The target was a DUF4410 domain-containing protein from Burkholderiales.

Target sequence: MRHLLSATLLVFPLLVNAQDPADATKAQPATKLESFSARTGIVIVKGYSTIGVVNGLGRVSIDVREFRDASNPKSAQYGVSFEVKESGRLERENTSFIDEDEIDSLIRGLDYISKIERNVTTLGNFEAQYKTKGDLSMTVFSGSGGEISLAVSSGRIGKASAYLKLADAEKIRTFLSEAKSVISKAKAAGK

Starting minibinder sequence: MTEEELIFIMIHKLKMYFPGLDLESARQLAKKQIKAYRSSGITDPEDILDSFLEELDEYEKSQ

Structure prediction before any mutation:
Amino acid sequence: MRHLLSATLLVFPLLVNAQDPADATKAQPATKLESFSARTGIVIVKGYSTIGVVNGLGRVSIDVREFRDASNPKSAQYGVSFEVKESGRLERENTSFIDEDEIDSLIRGLDYISKIERNVTTLGNFEAQYKTKGDLSMTVFSGSGGEISLAVSSGRIGKASAYLKLADAEKIRTFLSEAKSVISKAKAAGK
Amino acid sequence: MTEEELIFIMIHKLKMYFPGLDLESARQLAKKQIKAYRSSGITDPEDILDSFLEELDEYEKSQ
């Protein structure tokens, strides 16, 4: 018997592999904001305003985004970004983009998550997750007895996660509503 | 950080890396891993979490 002296993750290799064969689509920009910013040969003007920050075990920062082609200034792409900073020594961070036309769906998902009750199912356990096109995810699950019960993740596997109180879902929803107002005003200004 | 918060985070990370893992299985694995860290001398929840996240980072890089 060789020595095994550390608390390693050896159990993980015995589990089903998390890397599904259908991951070929991960490389494409999933949002209009990302597609817009990937364009070359033009000057892209990136406007932004921070709407709000939610702190927990980690941090979530929400900005309004405006990407504009300087040579076609009436053409702009709007949305929000979520910057997720993970706590701990690794200091992981990642940013997810949410196009303007996805914001209402995200608000509705957050409304549901913020109000979720343990008896949402007759089965013994539940998980509830909302995912955006830009790889933001928000997760709650049964069995938590602590104040932290909402996970906010940005990016694919292991990129960055922040852990918040369930009540913080309402703060995020409020920031998204404010972001919609800011976008509406920016569009009315003709910029 | 409370023990329950540590377990919540570990469950979430396990399910991200192993999406076929059900919630109760992830919970039991998290509890088992915490026990293993403590047996090796890593006792505080914050230190356990840092060690766990570093091991996940190493696992990810090996893929």

All structures and effects described here came from computation, and none was measured by experiment.

## Step 1: E5Y

Glu5, in the binder's first helix, rested against the target's Ile148. Replacing it with tyrosine was predicted to be severely damaging, and the starting sequence remained the working design. The ring reached target residues Leu57, Ser149 and Tyr163 and hydrogen-bonded to the backbone of Tyr163, but the binder shifted on the target. The site probably could not hold so large a side chain without disturbing the surrounding fit.

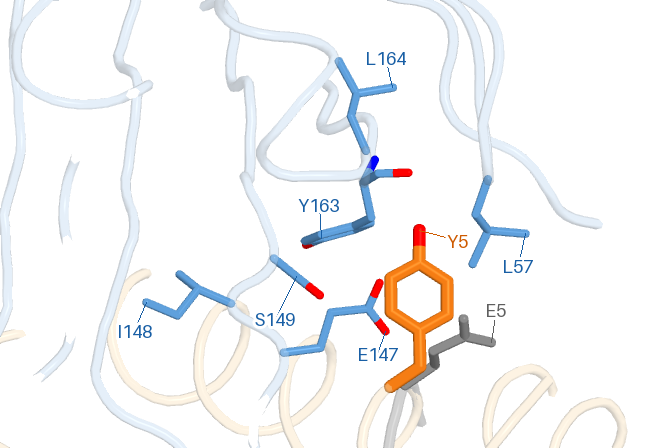
E5Y with target residues Leu57, Ile148, Ser149 and Tyr163; in the close-ups the old side chain is gray, the new one orange and the target's residues blue. Dashes in these pictures mark polar contacts in a single prediction; the text goes by what most predictions agree on, which may be fewer bonds.

## Step 2: L56F

In the binder's third helix, Leu56 touched the target's Leu9 and Phe12. With phenylalanine in its place, predicted affinity was lower, and the mutation was dropped. Phe56 kept the contact with Phe12 but lost Leu9. Both side chains are hydrophobic, so shape was the likelier problem: a flat ring may have fitted less well than a compact, branched chain.

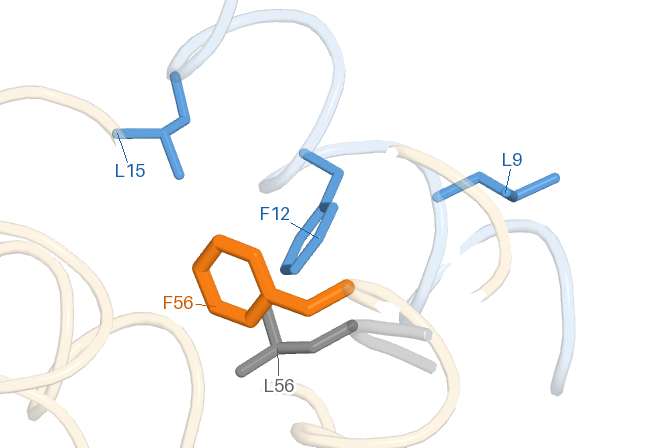
L56F with target residues Leu9, Phe12 and Leu15.

## Step 3: F8Y

Phe8 of the binder's first helix lay among the target's Phe141, Ser144, Ser149, Leu150, Ala151 and Tyr163. Adding a hydroxyl to make tyrosine was predicted to be tolerated, with no gain, so phenylalanine stayed. Tyr8 reached Ile148 and hydrogen-bonded to the backbone of Ser149, while giving up Ser144, Leu150 and Ala151. The new interactions may simply have offset the lost packing.

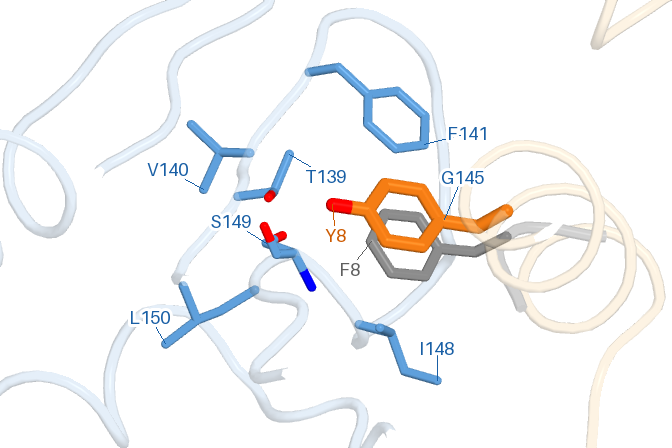
F8Y with target residues Phe141, Ile148, Ser149 and Leu150.

## Step 4: I9L

The next binder residue, Ile9, leaned on the target's Tyr163. Changing it to its isomer leucine was expected to hurt badly, and isoleucine was retained. The prediction no longer placed the binder reliably, so there were no trustworthy new contacts to examine. Isoleucine's branch close to the backbone may have mattered to the fit, though this remained a guess.

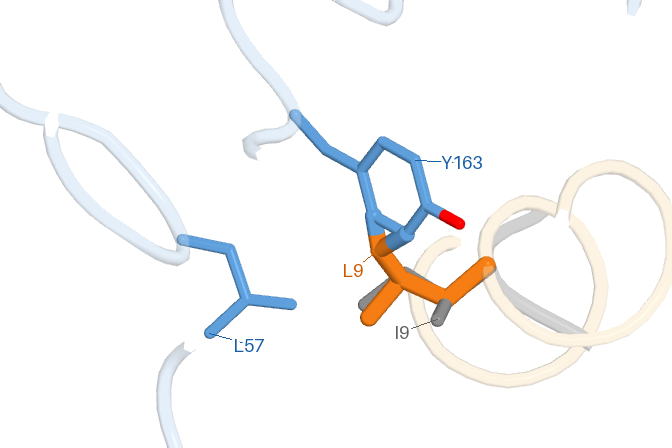
I9L with target residues Leu57 and Tyr163.

## Step 5: E55A

Glu55, in the binder's third helix, lay against the target's Thr8 and was shortened to alanine. Predicted affinity was higher, and E55A entered the working design. Ala55 touched the target's Phe12 instead, while elsewhere the binder's Glu5 came near the like-charged target residue Glu147. The gain plausibly came from removing a carboxylate beside a hydrophobic stretch of the target, where it had no charged partner. Alanine also favors helix formation.

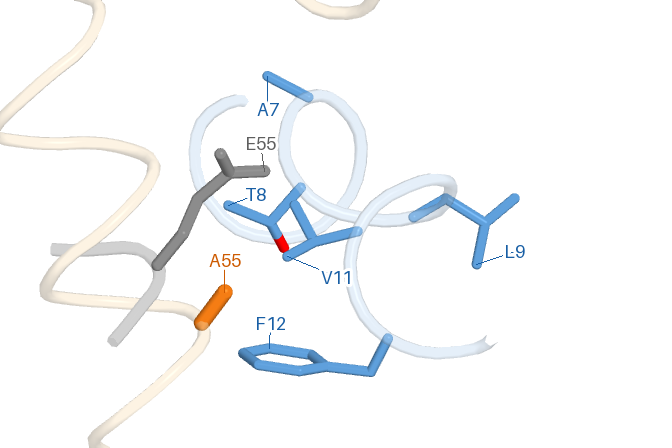
E55A with target residues Thr8, Leu9, Val11 and Phe12.

## Step 6: L29K

The binder's second helix met the target's Leu15 through Leu29. Lysine here left predicted affinity about the same and was not adopted. Lys29 still touched Leu15, probably because the hydrocarbon part of its side chain could stand in for leucine while the charged tip stayed in water.

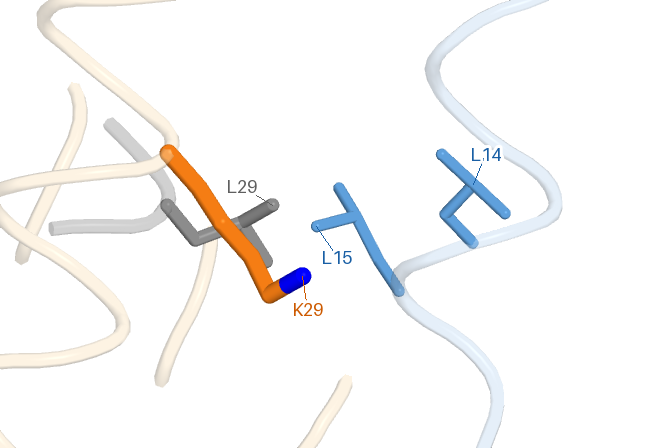
L29K with target residues Leu14 and Leu15.

## Step 7: K15L

Lys15, in the binder's first helix, formed a salt bridge with the target's Glu127 and also touched Phe141. A mutation to leucine was predicted to be neutral, and the working design kept lysine. Leu15 of the binder retained only Phe141, and several nearby contacts rearranged. The salt bridge seemed dispensable, perhaps because an exposed ion pair gains little over hydration of its separate charges.

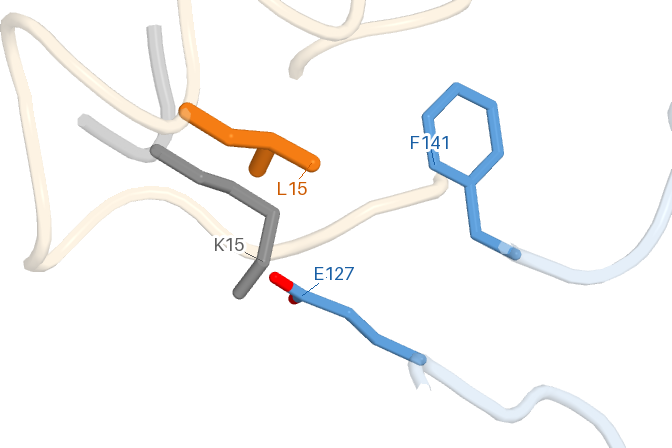
K15L with target residues Glu127 and Phe141.

## Step 8: A55L

The binder's new Ala55, in contact with the target's Phe12, was enlarged to leucine. This was expected neither to help nor to hurt, so alanine stayed. Leu55 reached the target's Thr8 as well as Phe12. That two nonpolar residues of such different size fared alike supported the idea that the earlier gain came from removing glutamate.

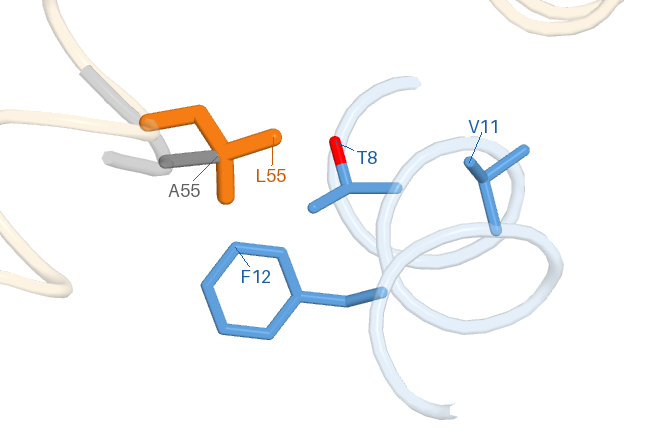
A55L with target residues Thr8, Val11 and Phe12.

## Step 9: Q33R

In the working design, Gln33 of the second helix sat against the target's Val11. Substituting arginine was predicted to be damaging, and the mutation was set aside. Arg33 lost that contact and only grazed the target's Leu9 and Leu10. These hydrophobic residues offered nothing to pair with a guanidinium group, which probably made the neutral glutamine the better neighbor.

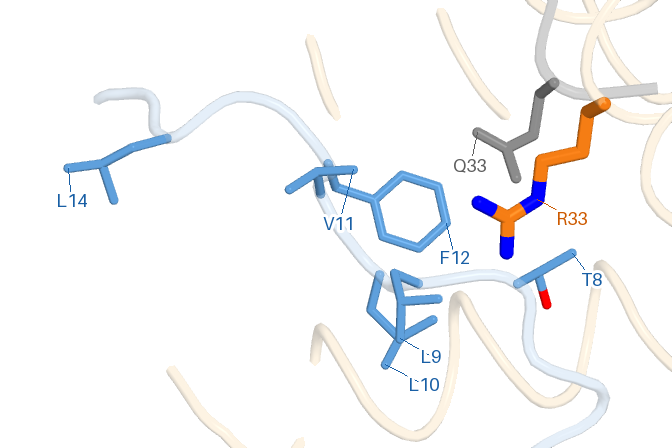
Q33R with target residues Leu9, Leu10 and Val11.

## Step 10: E5D

The binder's Glu5 touched the target's Ile148 and hydrogen-bonded to its backbone, but also lay near the negative charge of Glu147. Shortening it to aspartate was expected to help, and E5D joined E55A in the working design. Asp5 kept both interactions with Ile148, added a hydrogen bond to the backbone of Glu147, and no longer made the close like-charge approach. The binder's Phe8 also gained Ile148, while its His12 traded Phe141 for Thr139. A short hydrogen-bond acceptor apparently suited this target loop, consistent with the poor showing of bulky tyrosine.

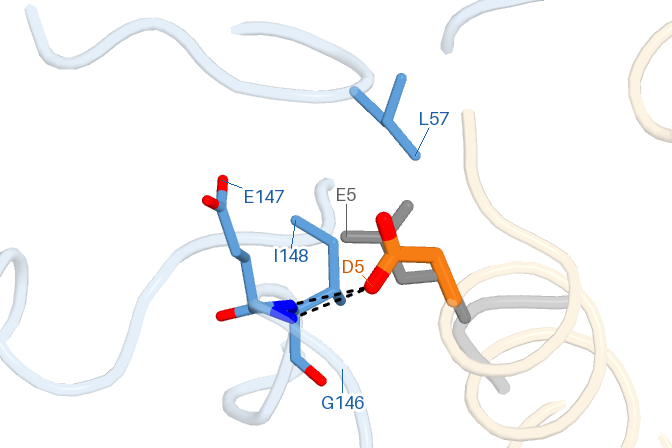
E5D with target residues Gly146, Glu147 and Ile148.

## Step 11: E46Q

Glu46, in the binder's third helix, had no lasting contact with the target. Removing its charge with glutamine made no appreciable difference to predicted affinity, and glutamate was kept. Gln46 likewise stayed clear of the target, which probably explained the indifference despite minor contact changes elsewhere.

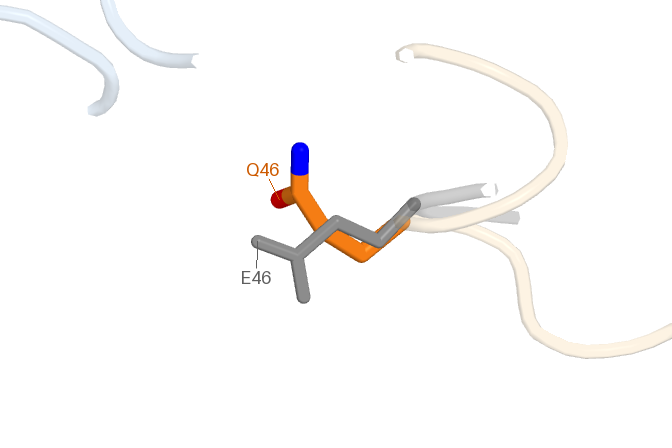
E46Q, with no target residue near enough to be drawn.

## Step 12: I9M

Ile9 of the binder, still resting on the target's Tyr163, was changed to methionine. Predicted affinity fell, and the mutation was not carried forward. Met9 touched both Tyr163 and the target's Leu57, but the binder's Phe8, His12 and Leu23 lost their contacts with Ser144, Thr139 and Glu127, respectively. Together with the leucine result, this suggested that the position depended on isoleucine's particular shape, and that hydrophobicity alone was not enough.

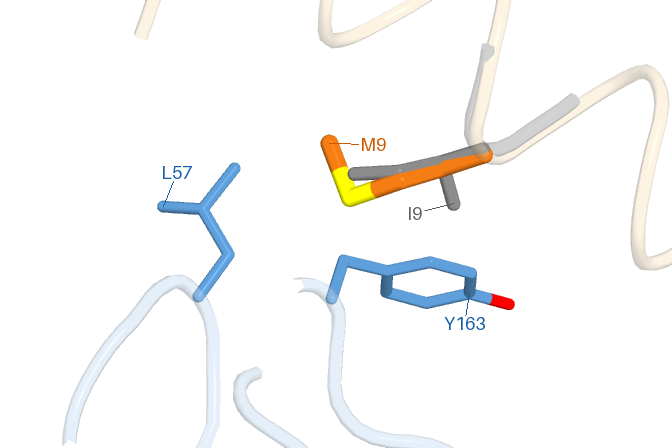
I9M with target residues Leu57 and Tyr163.

## Step 13: I42S

Ile42 lay in the loop between the binder's second and third helices, without a consistent partner on the target. Serine was predicted to be tolerated but brought no advantage, so the working design was unchanged. Ser42 found no partner either, suggesting that the hydrophobic side chain had contributed little to the interface.

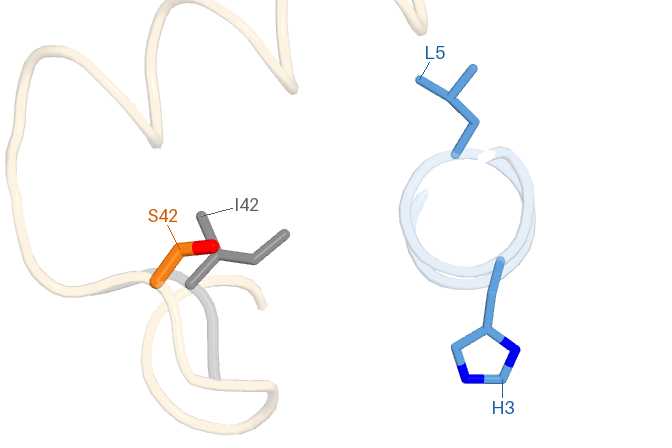
I42S with target residues His3 and Leu5.

## Step 14: K32R

Lys32, in the binder's second helix, did not regularly engage the target. Predicted affinity was essentially unchanged with arginine, and lysine stayed. Arg32 preserved the positive charge and also formed no persistent contact, so the interface had little reason to respond.

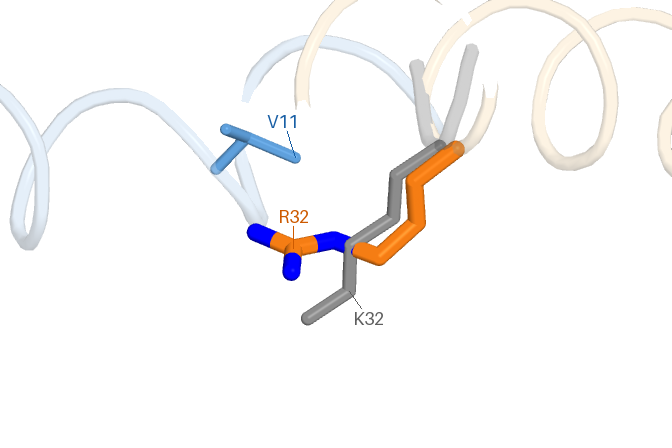
K32R with target residue Val11.

## Step 15: S51N

Ser51 of the binder's third helix only brushed the target's Arg89. Its mutation to asparagine was predicted to be neutral and was not kept. Asn51 remained just as marginal. The neighboring binder residue Asp50 gained a hydrogen bond to the backbone of Arg89, but that bond had come and gone in other steps without tracking the outcome.

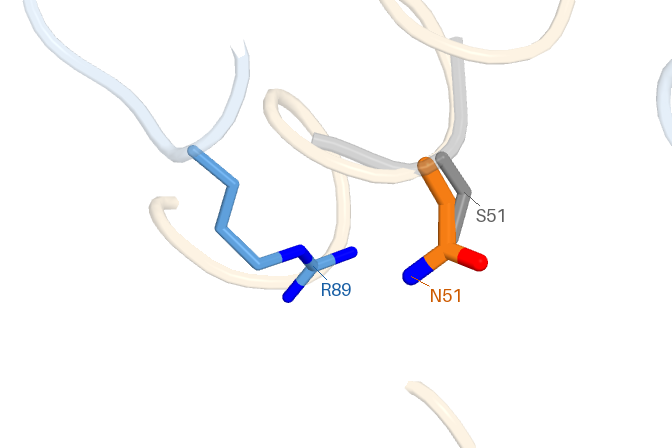
S51N with target residue Arg89.

## Step 16: E4A

Near the start of the binder's first helix, Glu4 lay against the target's Gly145. Trimming it to alanine was expected to have little effect, and the working design retained glutamate. Ala4 made the same contact, which suggested that only the part of the residue nearest the backbone was needed.

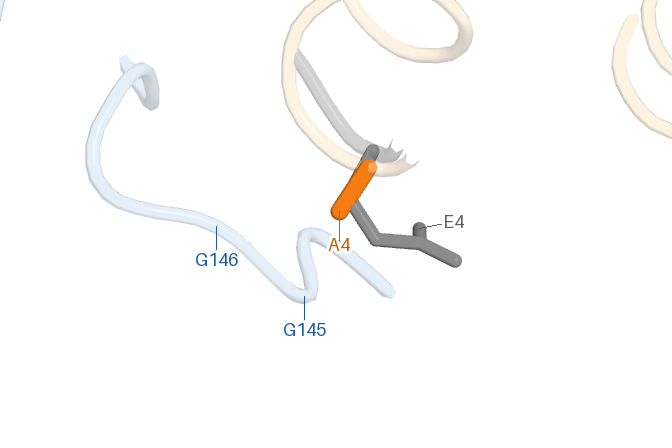
E4A with target residues Gly145 and Gly146.

## Step 17: F52L

Phe52, in the binder's third helix, had touched the target's Leu9 at the start but had no stable target contact in the working design. Leucine here was predicted to be damaging and was rejected. Leu52 made no stable contact either, so direct interactions did not explain the result. Elsewhere, binder-to-target contacts were lost between Lys15 and Glu127, Asp57 and Leu90, and Glu60 and Arg92, although the binder's Asp47 gained a salt bridge to Arg89. The ring may have helped to hold the binder's helices in position.

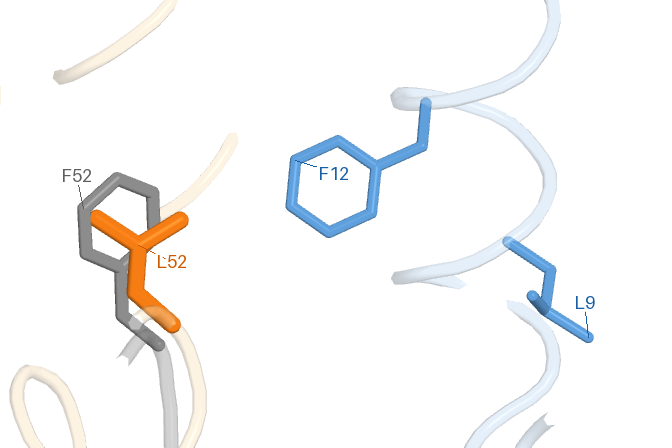
F52L with target residues Leu9 and Phe12.

## Step 18: L56Y

The binder's Leu56, now in contact with just Phe12 of the target, was mutated to tyrosine. Predicted affinity was much lower, and leucine remained. Tyr56 left Phe12 and only skimmed the target's Ile157 and Gly158, while the binder's Asp50 lost its salt bridge to Arg89. As with phenylalanine, a ring seemed to fit poorly here, and the polar hydroxyl may have added to the cost.

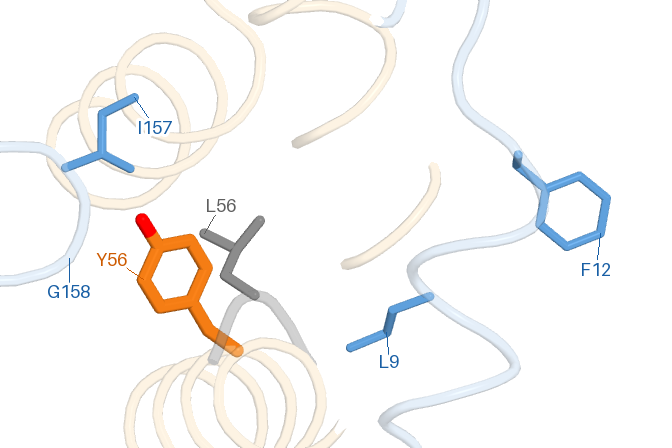
L56Y with target residues Leu9, Phe12, Ile157 and Gly158.

## The resulting design

The best design carried E55A and E5D. Its predicted affinity was much higher than that of the starting binder, and its interface was modelled with confidence.

Final sequence: MTEEDLIFIMIHKLKMYFPGLDLESARQLAKKQIKAYRSSGITDPEDILDSFLEALDEYEKSQ

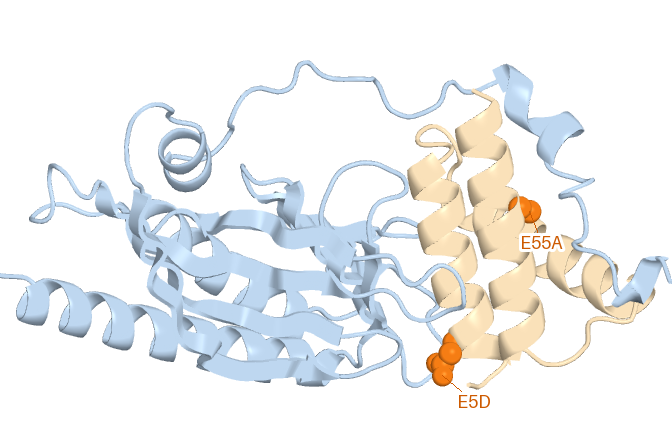
The whole final complex, with the target pale blue, the binder pale orange and the side chains that differ from the start as orange spheres.

## What the predictions favored

The binder's first helix carried much of the modelled interface, lying across the target strands that bear Phe141, Ala151 and Tyr163. The predictions favored a short acceptor, aspartate, at binder position 5 to meet the backbone of the target's Glu147 and Ile148. Either phenylalanine or tyrosine served at position 8, while isoleucine was preferred at position 9. The binder's His12 hydrogen-bonded to the target's Ser153 and Tyr163, but was never varied.

Toward the target's hydrophobic N-terminal stretch, the predictions favored a nonpolar residue at binder position 55, leucine at 56 and glutamine over arginine at 33, with phenylalanine at 52 as a possible structural support. The binder's Asp50, Glu54, Asp57 and Glu60 formed salt bridges with the target's Arg89 and Arg92, though their importance went untested. Binder positions 4, 15, 29, 32, 42, 46 and 51 each tolerated the one substitution tried.

The predictions argued against tyrosine at binder position 5, aromatic rings at 56, leucine or methionine at 9, leucine at 52, and unpaired charges at 33 and 55. Extra contacts were no guarantee of higher predicted affinity, and both gains came from making a side chain smaller.